# Substitutions in a nanobody against a Marinoscillum acetyltransferase

The surface this nanobody covers, on a GNAT family N-acetyltransferase from Marinoscillum, is built mostly of β-strands, with loops and helices alongside. It mixes aliphatic and aromatic side chains with charges of both signs.

Target sequence: MSFEPMHQNVEKSQFELNHKGHTALLLYKQNKGSKRIYLVHTEVPEAIQNEGVGQQLVKEALDFVVQNELKVVPLCPLVIAYLKRHPAYHGVIDESSKKDFVR

Starting nanobody: QVQLQESGGGLVQAGGSLRLSCAASGNIELLFAEGWYRQAPGKERELVASIIFTGRTDYADSVKGRFTISRDNAKNTVYLQMNSLKPEDTAVYYCAAALLRRGRGGYVGEGDFQYWGQGTQVTVSS

The two are predicted to dock like this:
């Protein structure tokens, strides 16, 4: 399934993915000047659940972290689960969280 | 650890205004939300207003349209502008803070506030 690209809403501190007229979001916190980004909370509207939207949003957010040379602190359960399944992203996990992903 | 310092309380006549301030210090990188609670003698503490780091606010019905919560991120200070004050607004007002943690979600409830200021008295006379 093809998705529209994720959008960063800087004003609301969230990543957004529009799908079938609905918006899924991933709330984040990044303090000014910091390379550390906290991925806090994911919301996927019921109308578009079970279509892979949440997984795609997390993937694109992590790709954003990689591309911008940031370190992620995963607080959202969906992000945590995704990272456990995708070790290729473990290099961008902030030092404070790395022990939670040791095999 | 986060420390919260309230100021701005006092005595004011009904219909008047006050602005409360709450300065946060310490480990503020992890701040998720701040709020104002109040407690009048013989009553339970109640939420007045809250704000999360994105700027989203929530208000008790009894103060909607009269009170405004806002945040100055540069000063790490939250304000409660209280207009059209009534004698029933008389209470000790407390600033409170909640931190980011795994699984918190995008909302804050009363049990999530772990850090509290000392309180500031607001007295509204007839």
């Amino acid at each position: 399934m093809s998705f529209e690209p994720m959008h960063q809403n800087v004003e609301k501190s969230q990543f957004e993915l529009n799908h079938k007229g609905h918006t899924a979001l991933l709330l984040y916190k990044q303090n000014k000047g910091s390379k550390r980004i906290y991925l806090v909370h994911t919301e996927v509207p019921e109308a578009i659940q079970n279509e892979g939207v949440g997984q795609q949003l997390v993937k694109e957010a992590l790709d954003f972290v990689v591309q911008n040379e940031l370190k992620v602190v995963p607080l959202c359960p969906l992000v945590i689960a995704y990272l456990k399944r995708h070790p290729a992203y473990h290099g961008v996990i902030d030092e404070s969280s790395k022990k939670d992903f040791v095999r | 650890q986060v420390q919260l310092q309230e100021s701005g309380g006092g005595l004011v006549q009904a219909g008047g205004s006050l602005r409360l301030s709450c300065a946060a210090s310490g480990n503020i990188e992890l701040l998720f939300a701040e709020g104002w609670y109040r407690q009048a003698p013989g009553k339970e503490r109640e939420l007045v207003a809250s704000i999360i780091f994105t700027g989203r606010t929530d208000y008790a019905d009894s103060v909607k349209g009269r009170f405004t919560i806002s945040r100055d991120n540069a000063k790490n200070t939250v304000y409660l502008q209280m207009n059209s004050l009534k004698p029933e607004d008389t209470a000790v007002y407390y600033c409170a803070a909640a931190l980011l943690r795994r699984g918190r979600g995008g909302y804050v409830g009363e049990g999530d506030f772990q850090y509290w200021g000392q309180g500031t008295q607001v007295t509204v006379s007839s």

All structures and binding changes here are computed predictions, not measurements. Residues are numbered sequentially along each chain, without an antibody numbering scheme.

At the outset, Glu29 in the binder's CDR1 forms a salt bridge with target Arg36 and both hydrogen-bonds to and rests against target Tyr38, which binder Leu30 also touches. In CDR2, Phe53 lies over target Leu27, Tyr28 and Lys29. In CDR3, Leu100 meets target Lys29, Tyr38, Val40 and Leu75, while Arg102 leans on target Ile80 and pairs with target Asp100.

Each step makes substitutions in the parent, the best design up to that point, and is judged against it.

## Step 1: G105R/Q114G

Computed against the starting design, G105R/Q114G is positive for binding. In CDR3, Gly105 grazes target Val40 and His41, whereas Arg105 grazes only His41. Position 114 has no lasting target contact either way.

The gains appear elsewhere: binder Leu31 makes a backbone hydrogen bond to target Lys29, and binder Arg102 settles against target Leu75 and Asp100. Replacing a flexible glycine may steady the loop, though neither substitution is tested alone. This variant becomes the parent.

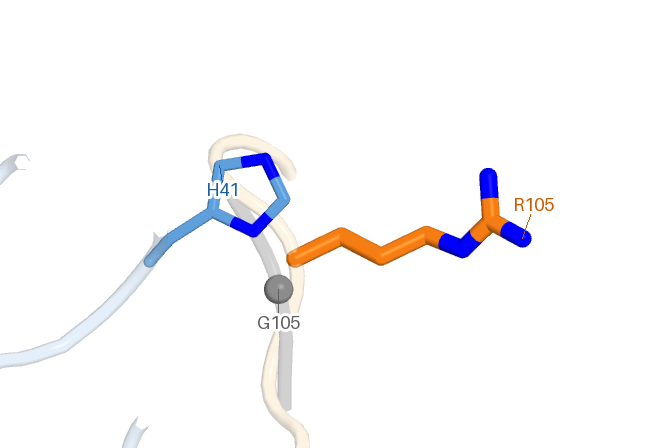
G105R beside target His41, with the old side chain in gray, the new one in orange and target residues in blue. These views use one predicted model apiece and draw its polar contacts as dashes; the discussion ignores those that don't recur across predictions.

## Step 2: E29T/T54E/R101W

If we introduce E29T/T54E/R101W, we see far looser predicted binding, and the nanobody can no longer be placed reliably. Threonine lacks the charge and reach that let binder Glu29 engage target Arg36 and Tyr38, a plausible cause. However, CDR2 also gains a charge near target Lys12, Ser13 and Leu27, and CDR3 a bulky ring near target Leu75, so the blame cannot be assigned. The parent stays.

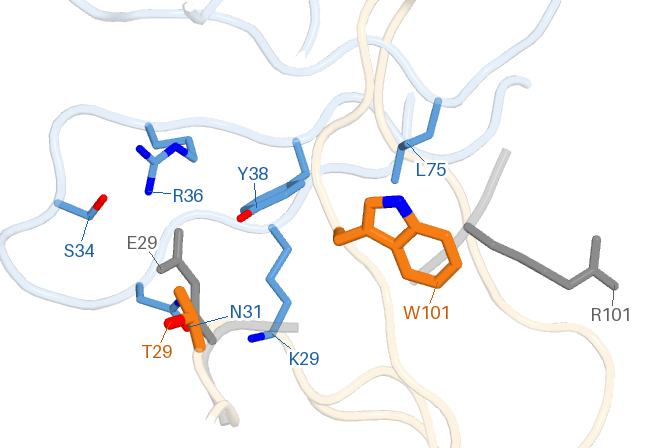
E29T and R101W laid onto the parent's pose, with target Lys29, Asn31, Ser34, Arg36, Tyr38 and Leu75.

## Step 3: R104Q/R105H

Variant R104Q/R105H is predicted to be affinity-lowering. Locally, Gln104 looks useful: where Arg104 only brushes the target, it rests on Val40 and makes a backbone hydrogen bond to His41. Binder His105, like the arginine before it, just skims target His41. But the contacts that binder Leu31 and Arg102 gained in step 1 disappear, which may outweigh the local benefit. Neither substitution is kept.

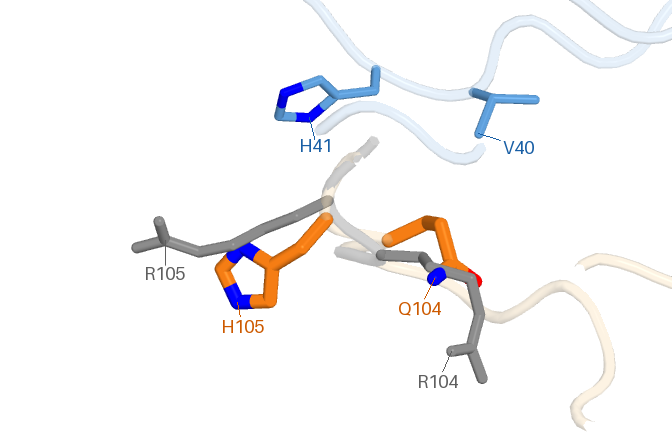
R104Q and R105H near target Val40 and His41.

## Step 4: I28T/L100I/R102Y

The I28T/L100I/R102Y variant looks like a much worse binder than the parent in the model. Binder Tyr102 still reaches target Ile80, but loses Leu75 and, being uncharged, the salt bridge to Asp100. Binder Ile100, which branches closer to the backbone than leucine, trades target Val40 for Lys29. In CDR1, Thr28 gives up a faint touch on target Lys29. The lost ion pair and altered fit are both plausible causes, and the variant is dropped.

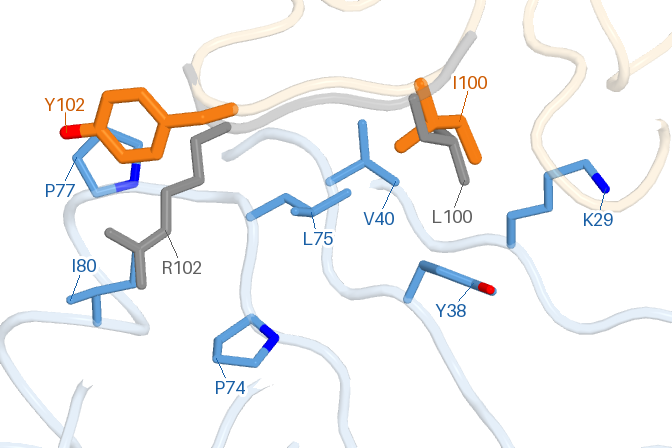
L100I and R102Y among target Lys29, Tyr38, Val40, Pro74, Leu75, Pro77 and Ile80.

## Step 5: L30A

Given L30A, the variant is expected to fall short of the parent in binding. Leu30 in CDR1 lies against the ring of target Tyr38, while alanine only grazes that ring and target Lys29. Binder Arg102 also loses its packing against target Asp100. This lone substitution suggests that position 30 needs enough nonpolar bulk to cover the tyrosine. Leucine stays.

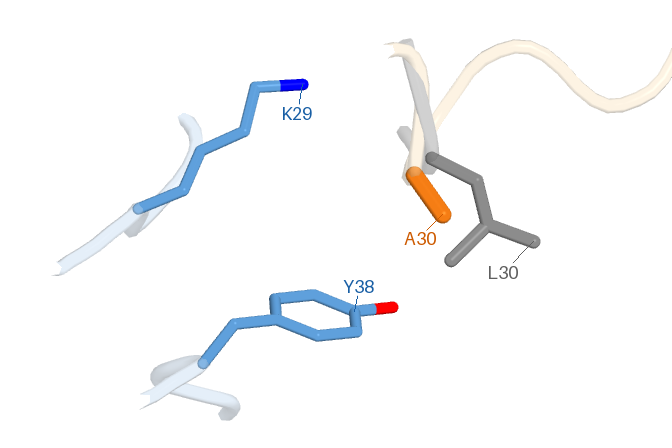
L30A next to target Lys29 and Tyr38.

## Step 6: R104L

Computed against the parent, R104L is positive for binding. A loosely engaged CDR3 arginine gives way to a leucine that nestles against target Val40 and makes a backbone hydrogen bond to target His41. The gain comes even though binder Gly103 loses its backbone hydrogen bond to target Leu75, and binder Arg102 its packing against target Asp100.

Gln104 makes the same local contacts in step 3, but leucine probably suits the nonpolar valine better. That comparison is imperfect, since step 3 also replaces Arg105. R104L joins the parent.

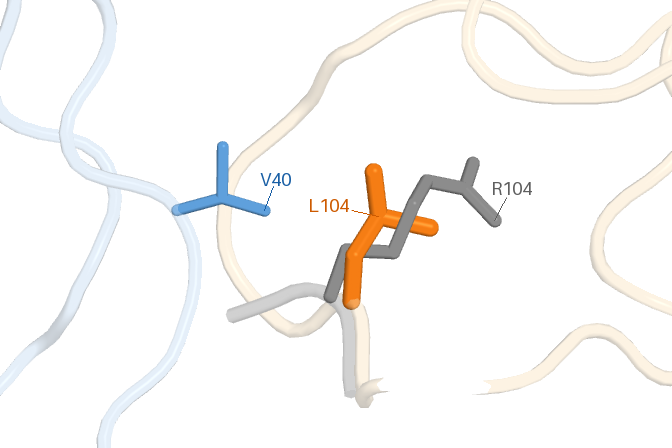
R104L beside target Val40.

## Step 7: F53W/L100I/R102W

With F53W/L100I/R102W, predicted binding is far looser, and no dependable binding arrangement emerges. Three well-engaged binder residues change together. Tryptophan may be too large for the place Phe53 occupies over target Leu27, Tyr28 and Lys29. At position 102 it cannot form a salt bridge with target Asp100, and Ile100 reshapes the neighboring nonpolar contact. Their effects cannot be separated, and none is carried forward.

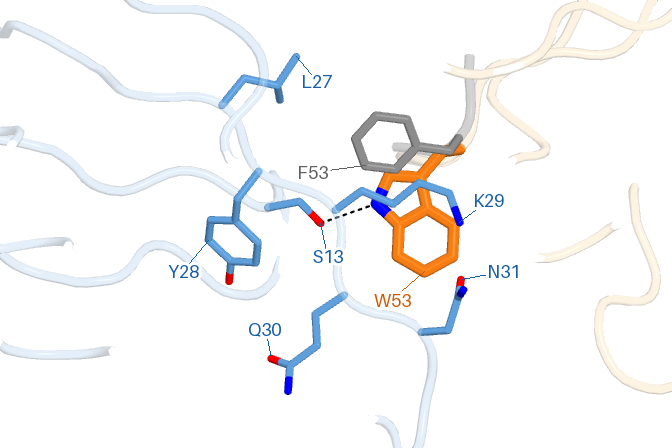
F53W with target Ser13, Leu27, Tyr28, Lys29, Gln30 and Asn31.

## Step 8: E110S/D112G

Variant E110S/D112G is predicted to lower affinity. Neither CDR3 position holds a steady contact with the target before or after, so the contacts do not explain the result. An effect on loop shape or overall charge is possible. Both acidic residues are retained.

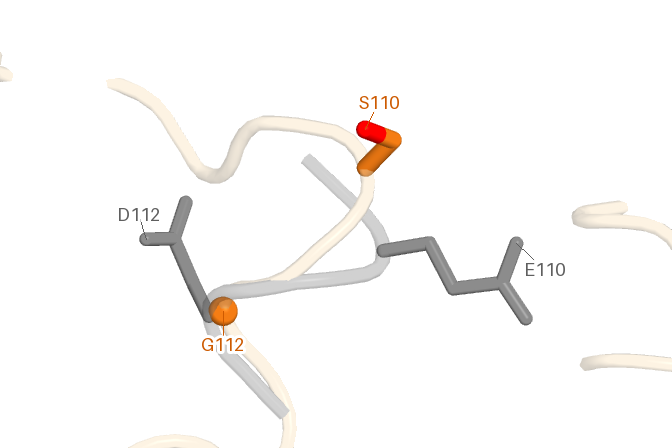
E110S and D112G, with no target residue close enough to be drawn.

## Step 9: G106N

In the model, G106N looks like neither a better nor a worse binder than the parent. Asparagine at this CDR3 position skims target Leu27, His41 and Glu43, just as glycine does, while binder Leu104 loses its packing against target Val40. There seems to be room for a side chain, but this amide finds no hydrogen-bond partner on the target. The parent keeps Gly106.

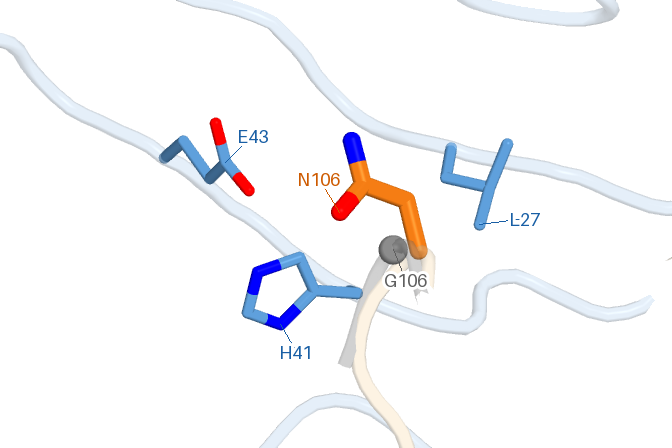
G106N near target Leu27, His41 and Glu43.

## Step 10: E29D/L104P

Given E29D/L104P, the variant is expected to fall far short of the parent. Binder Asp29 keeps the backbone hydrogen bonds to target Lys29 and Asn31 and now rests against Asn31. One methylene shorter than glutamate, however, it loses the Arg36 salt bridge and its hold on Tyr38. The same charge does not guarantee the same reach.

Binder Pro104 keeps the backbone bond to target His41 but leaves Val40. Binder Leu31 and Arg105 lose contacts too, while Leu100 picks up target Lys29. Either substitution could be costly, and both are discarded.

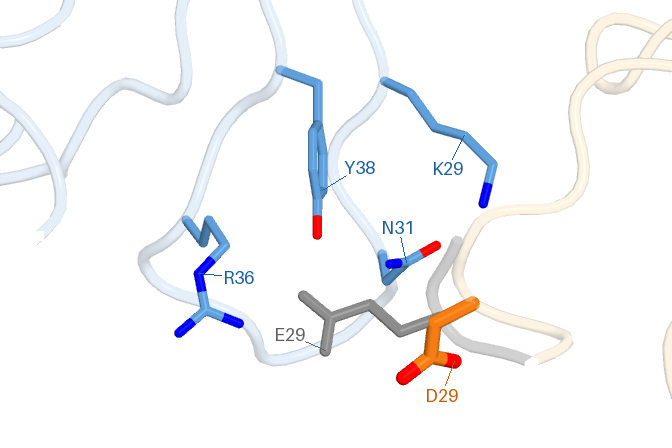
E29D with target Lys29, Asn31, Arg36 and Tyr38.

## Step 11: I28V/T54S/G109T

Computed against the parent, I28V/T54S/G109T is positive for binding. The substituted positions keep much the same contacts: Val28 in CDR1 brushes target Lys29, Ser54 in CDR2 brushes target Glu11, Lys12, Ser13 and Leu27, and Thr109 in CDR3 has no persistent partner.

Nearby, binder Phe53 now reaches target Val40, and binder Arg56 forms a salt bridge with target Glu43. CDR2 may be seated a little differently, but no single substitution can take the credit. All three enter the parent.

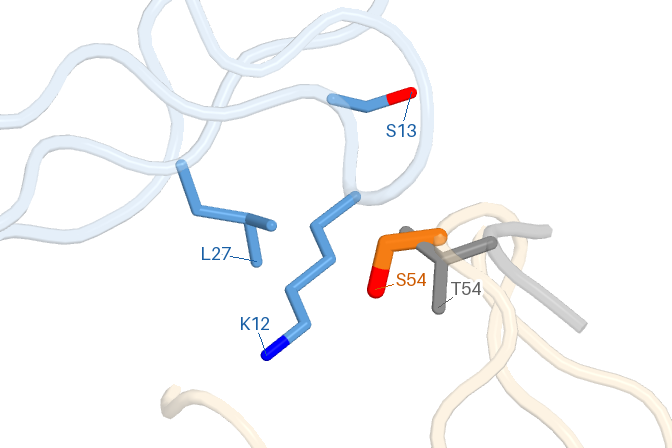
T54S near target Lys12, Ser13 and Leu27.

## Step 12: V28L/L31A

If we introduce V28L/L31A, predicted binding loosens. In CDR1, Leu28 still grazes target Lys29, and Ala31 preserves the backbone hydrogen bond to it. Elsewhere, binder Phe53 loses target Val40 and binder Leu100 gains target Lys29. These small shifts leave the cause unclear, though the two side chains may help support the loop. The parent is unchanged.

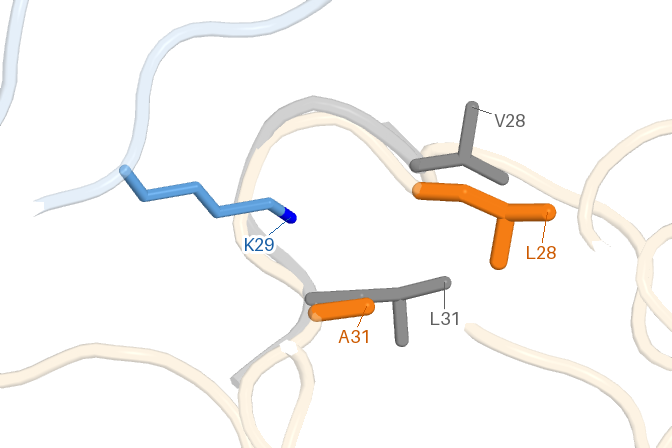
L31A and V28L beside target Lys29.

## Step 13: S54A

Variant S54A is predicted to be roughly affinity-preserving. Alanine makes the same light contacts with target Glu11, Lys12, Ser13 and Leu27, so the serine hydroxyl appears dispensable. Binder Phe53 again loses target Val40, suggesting that this contact alone explains neither step 11 nor step 12. With no clear gain, Ser54 remains.

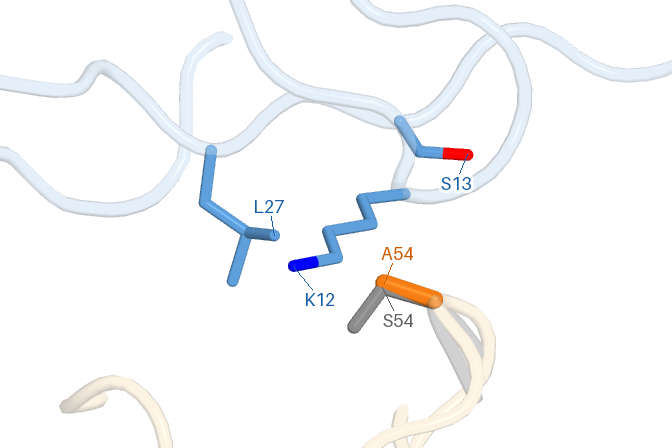
S54A near target Lys12, Ser13 and Leu27.

## Step 14: L100Y

The L100Y variant looks like a far worse binder in the model, which finds no trustworthy placement for it. Binder Leu100 fits among target Tyr38, Val40 and Leu75. Tyrosine brings a longer, rigid ring and a polar tip, probably more than this nonpolar site can accommodate. Here the loss traces to a single position, and leucine is kept.

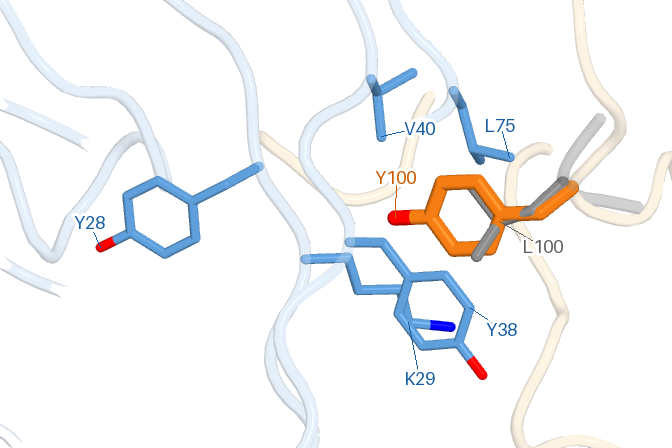
L100Y among target Tyr28, Lys29, Tyr38, Val40 and Leu75.

## Step 15: I52V/F53R

Given I52V/F53R, binding is expected to fall far below the parent's, and the modelled orientation becomes uncertain. In CDR2, Ile52 only grazes target Leu27, whereas Phe53 spreads across target Ser13, Leu27, Tyr28, Lys29 and Val40. Putting a positive charge on that largely nonpolar surface, beside a lysine, is the likelier cause, although I52V may contribute. Neither is adopted.

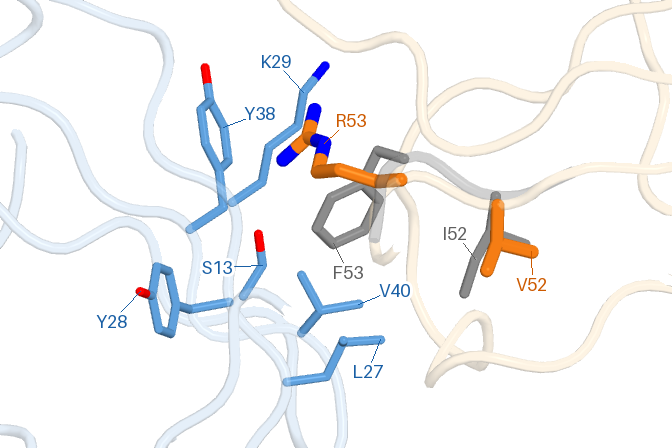
F53R and I52V laid onto the parent's pose, with target Ser13, Leu27, Tyr28, Lys29, Tyr38 and Val40.

## Step 16: L30D/S54T/G103A

Computed against the parent, L30D/S54T/G103A is strongly negative for binding. Binder Asp30 hydrogen-bonds to target Tyr38 instead of covering it, and binder Glu29 loses both its hydrogen bond and its packing there. Binder Thr54 remains peripheral, and Ala103 grazes target Val40 where glycine grazed Leu75.

A new backbone hydrogen bond from binder Arg105 to target His41 does not rescue the variant. Disruption around Tyr38 would fit the L30A result, but the extra methyl at 103 could also strain CDR3. The parent stands.

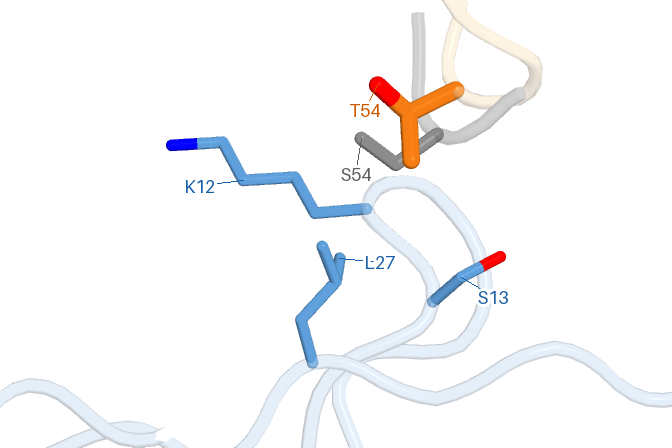
S54T beside target Lys12, Ser13 and Leu27.

## Step 17: L30V/S54T/G106F

With L30V/S54T/G106F, predicted binding holds about steady. Binder Val30 preserves the nonpolar contact with target Tyr38, and Thr54 keeps serine's light contacts. Binder Phe106 lies against target Leu25, Leu27, His41 and Glu43, covering much more than glycine.

Meanwhile, the salt bridge from binder Arg56 to target Glu43 breaks, and binder Phe53 and Leu100 both leave target Val40, with Leu100 gaining Lys29. Gains and losses may cancel, and the parent is retained.

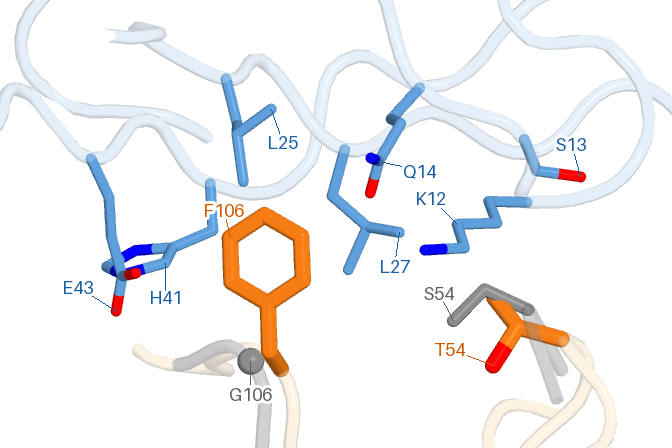
G106F and S54T with target Lys12, Ser13, Gln14, Leu25, Leu27, His41 and Glu43.

## The resulting design

The best design overall comes from step 11 and carries I28V/T54S/R104L/G105R/G109T/Q114G. It is predicted to bind far better than the starting nanobody, with a confidently modelled interface.

Final sequence: QVQLQESGGGLVQAGGSLRLSCAASGNVELLFAEGWYRQAPGKERELVASIIFSGRTDYADSVKGRFTISRDNAKNTVYLQMNSLKPEDTAVYYCAAALLRRGLRGYVTEGDFGYWGQGTQVTVSS

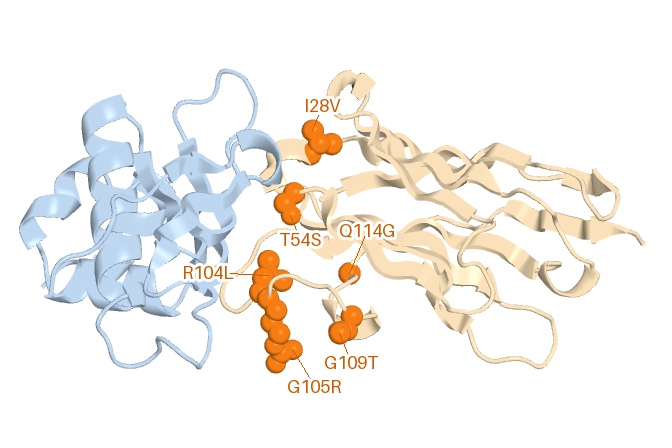
The whole final complex, with the target in pale blue, the binder in pale orange and the side chains that differ from the start as orange spheres.

## What this target wants from a binder

The predictions favor close-fitting nonpolar side chains over target Leu27, Tyr38, Val40 and Leu75. Single substitutions support leucine at binder positions 30, 100 and 104, and valine at 30 appears tolerable in combination. Phenylalanine is favored at 53, although its replacements are tested only alongside other changes.

Around that patch, the favored design uses long, charged side chains: binder Glu29 for target Arg36 and Tyr38, Arg102 for target Asp100, and Arg56 for target Glu43 and Gln14. Backbone hydrogen bonds tie CDR1 to target Lys29 and Asn31, and CDR3 to target His41, which binder Arg105 also rests against. Binder positions 54 and 106 are more permissive.

The predictions argue against tyrosine at binder position 100 or alanine at 30. With less certainty, they disfavor a charge at 30 or 53, a shorter residue at 29, and an aromatic in place of Arg102. They also caution against removing Glu110 and Asp112 together, even though neither has a steady contact with the target.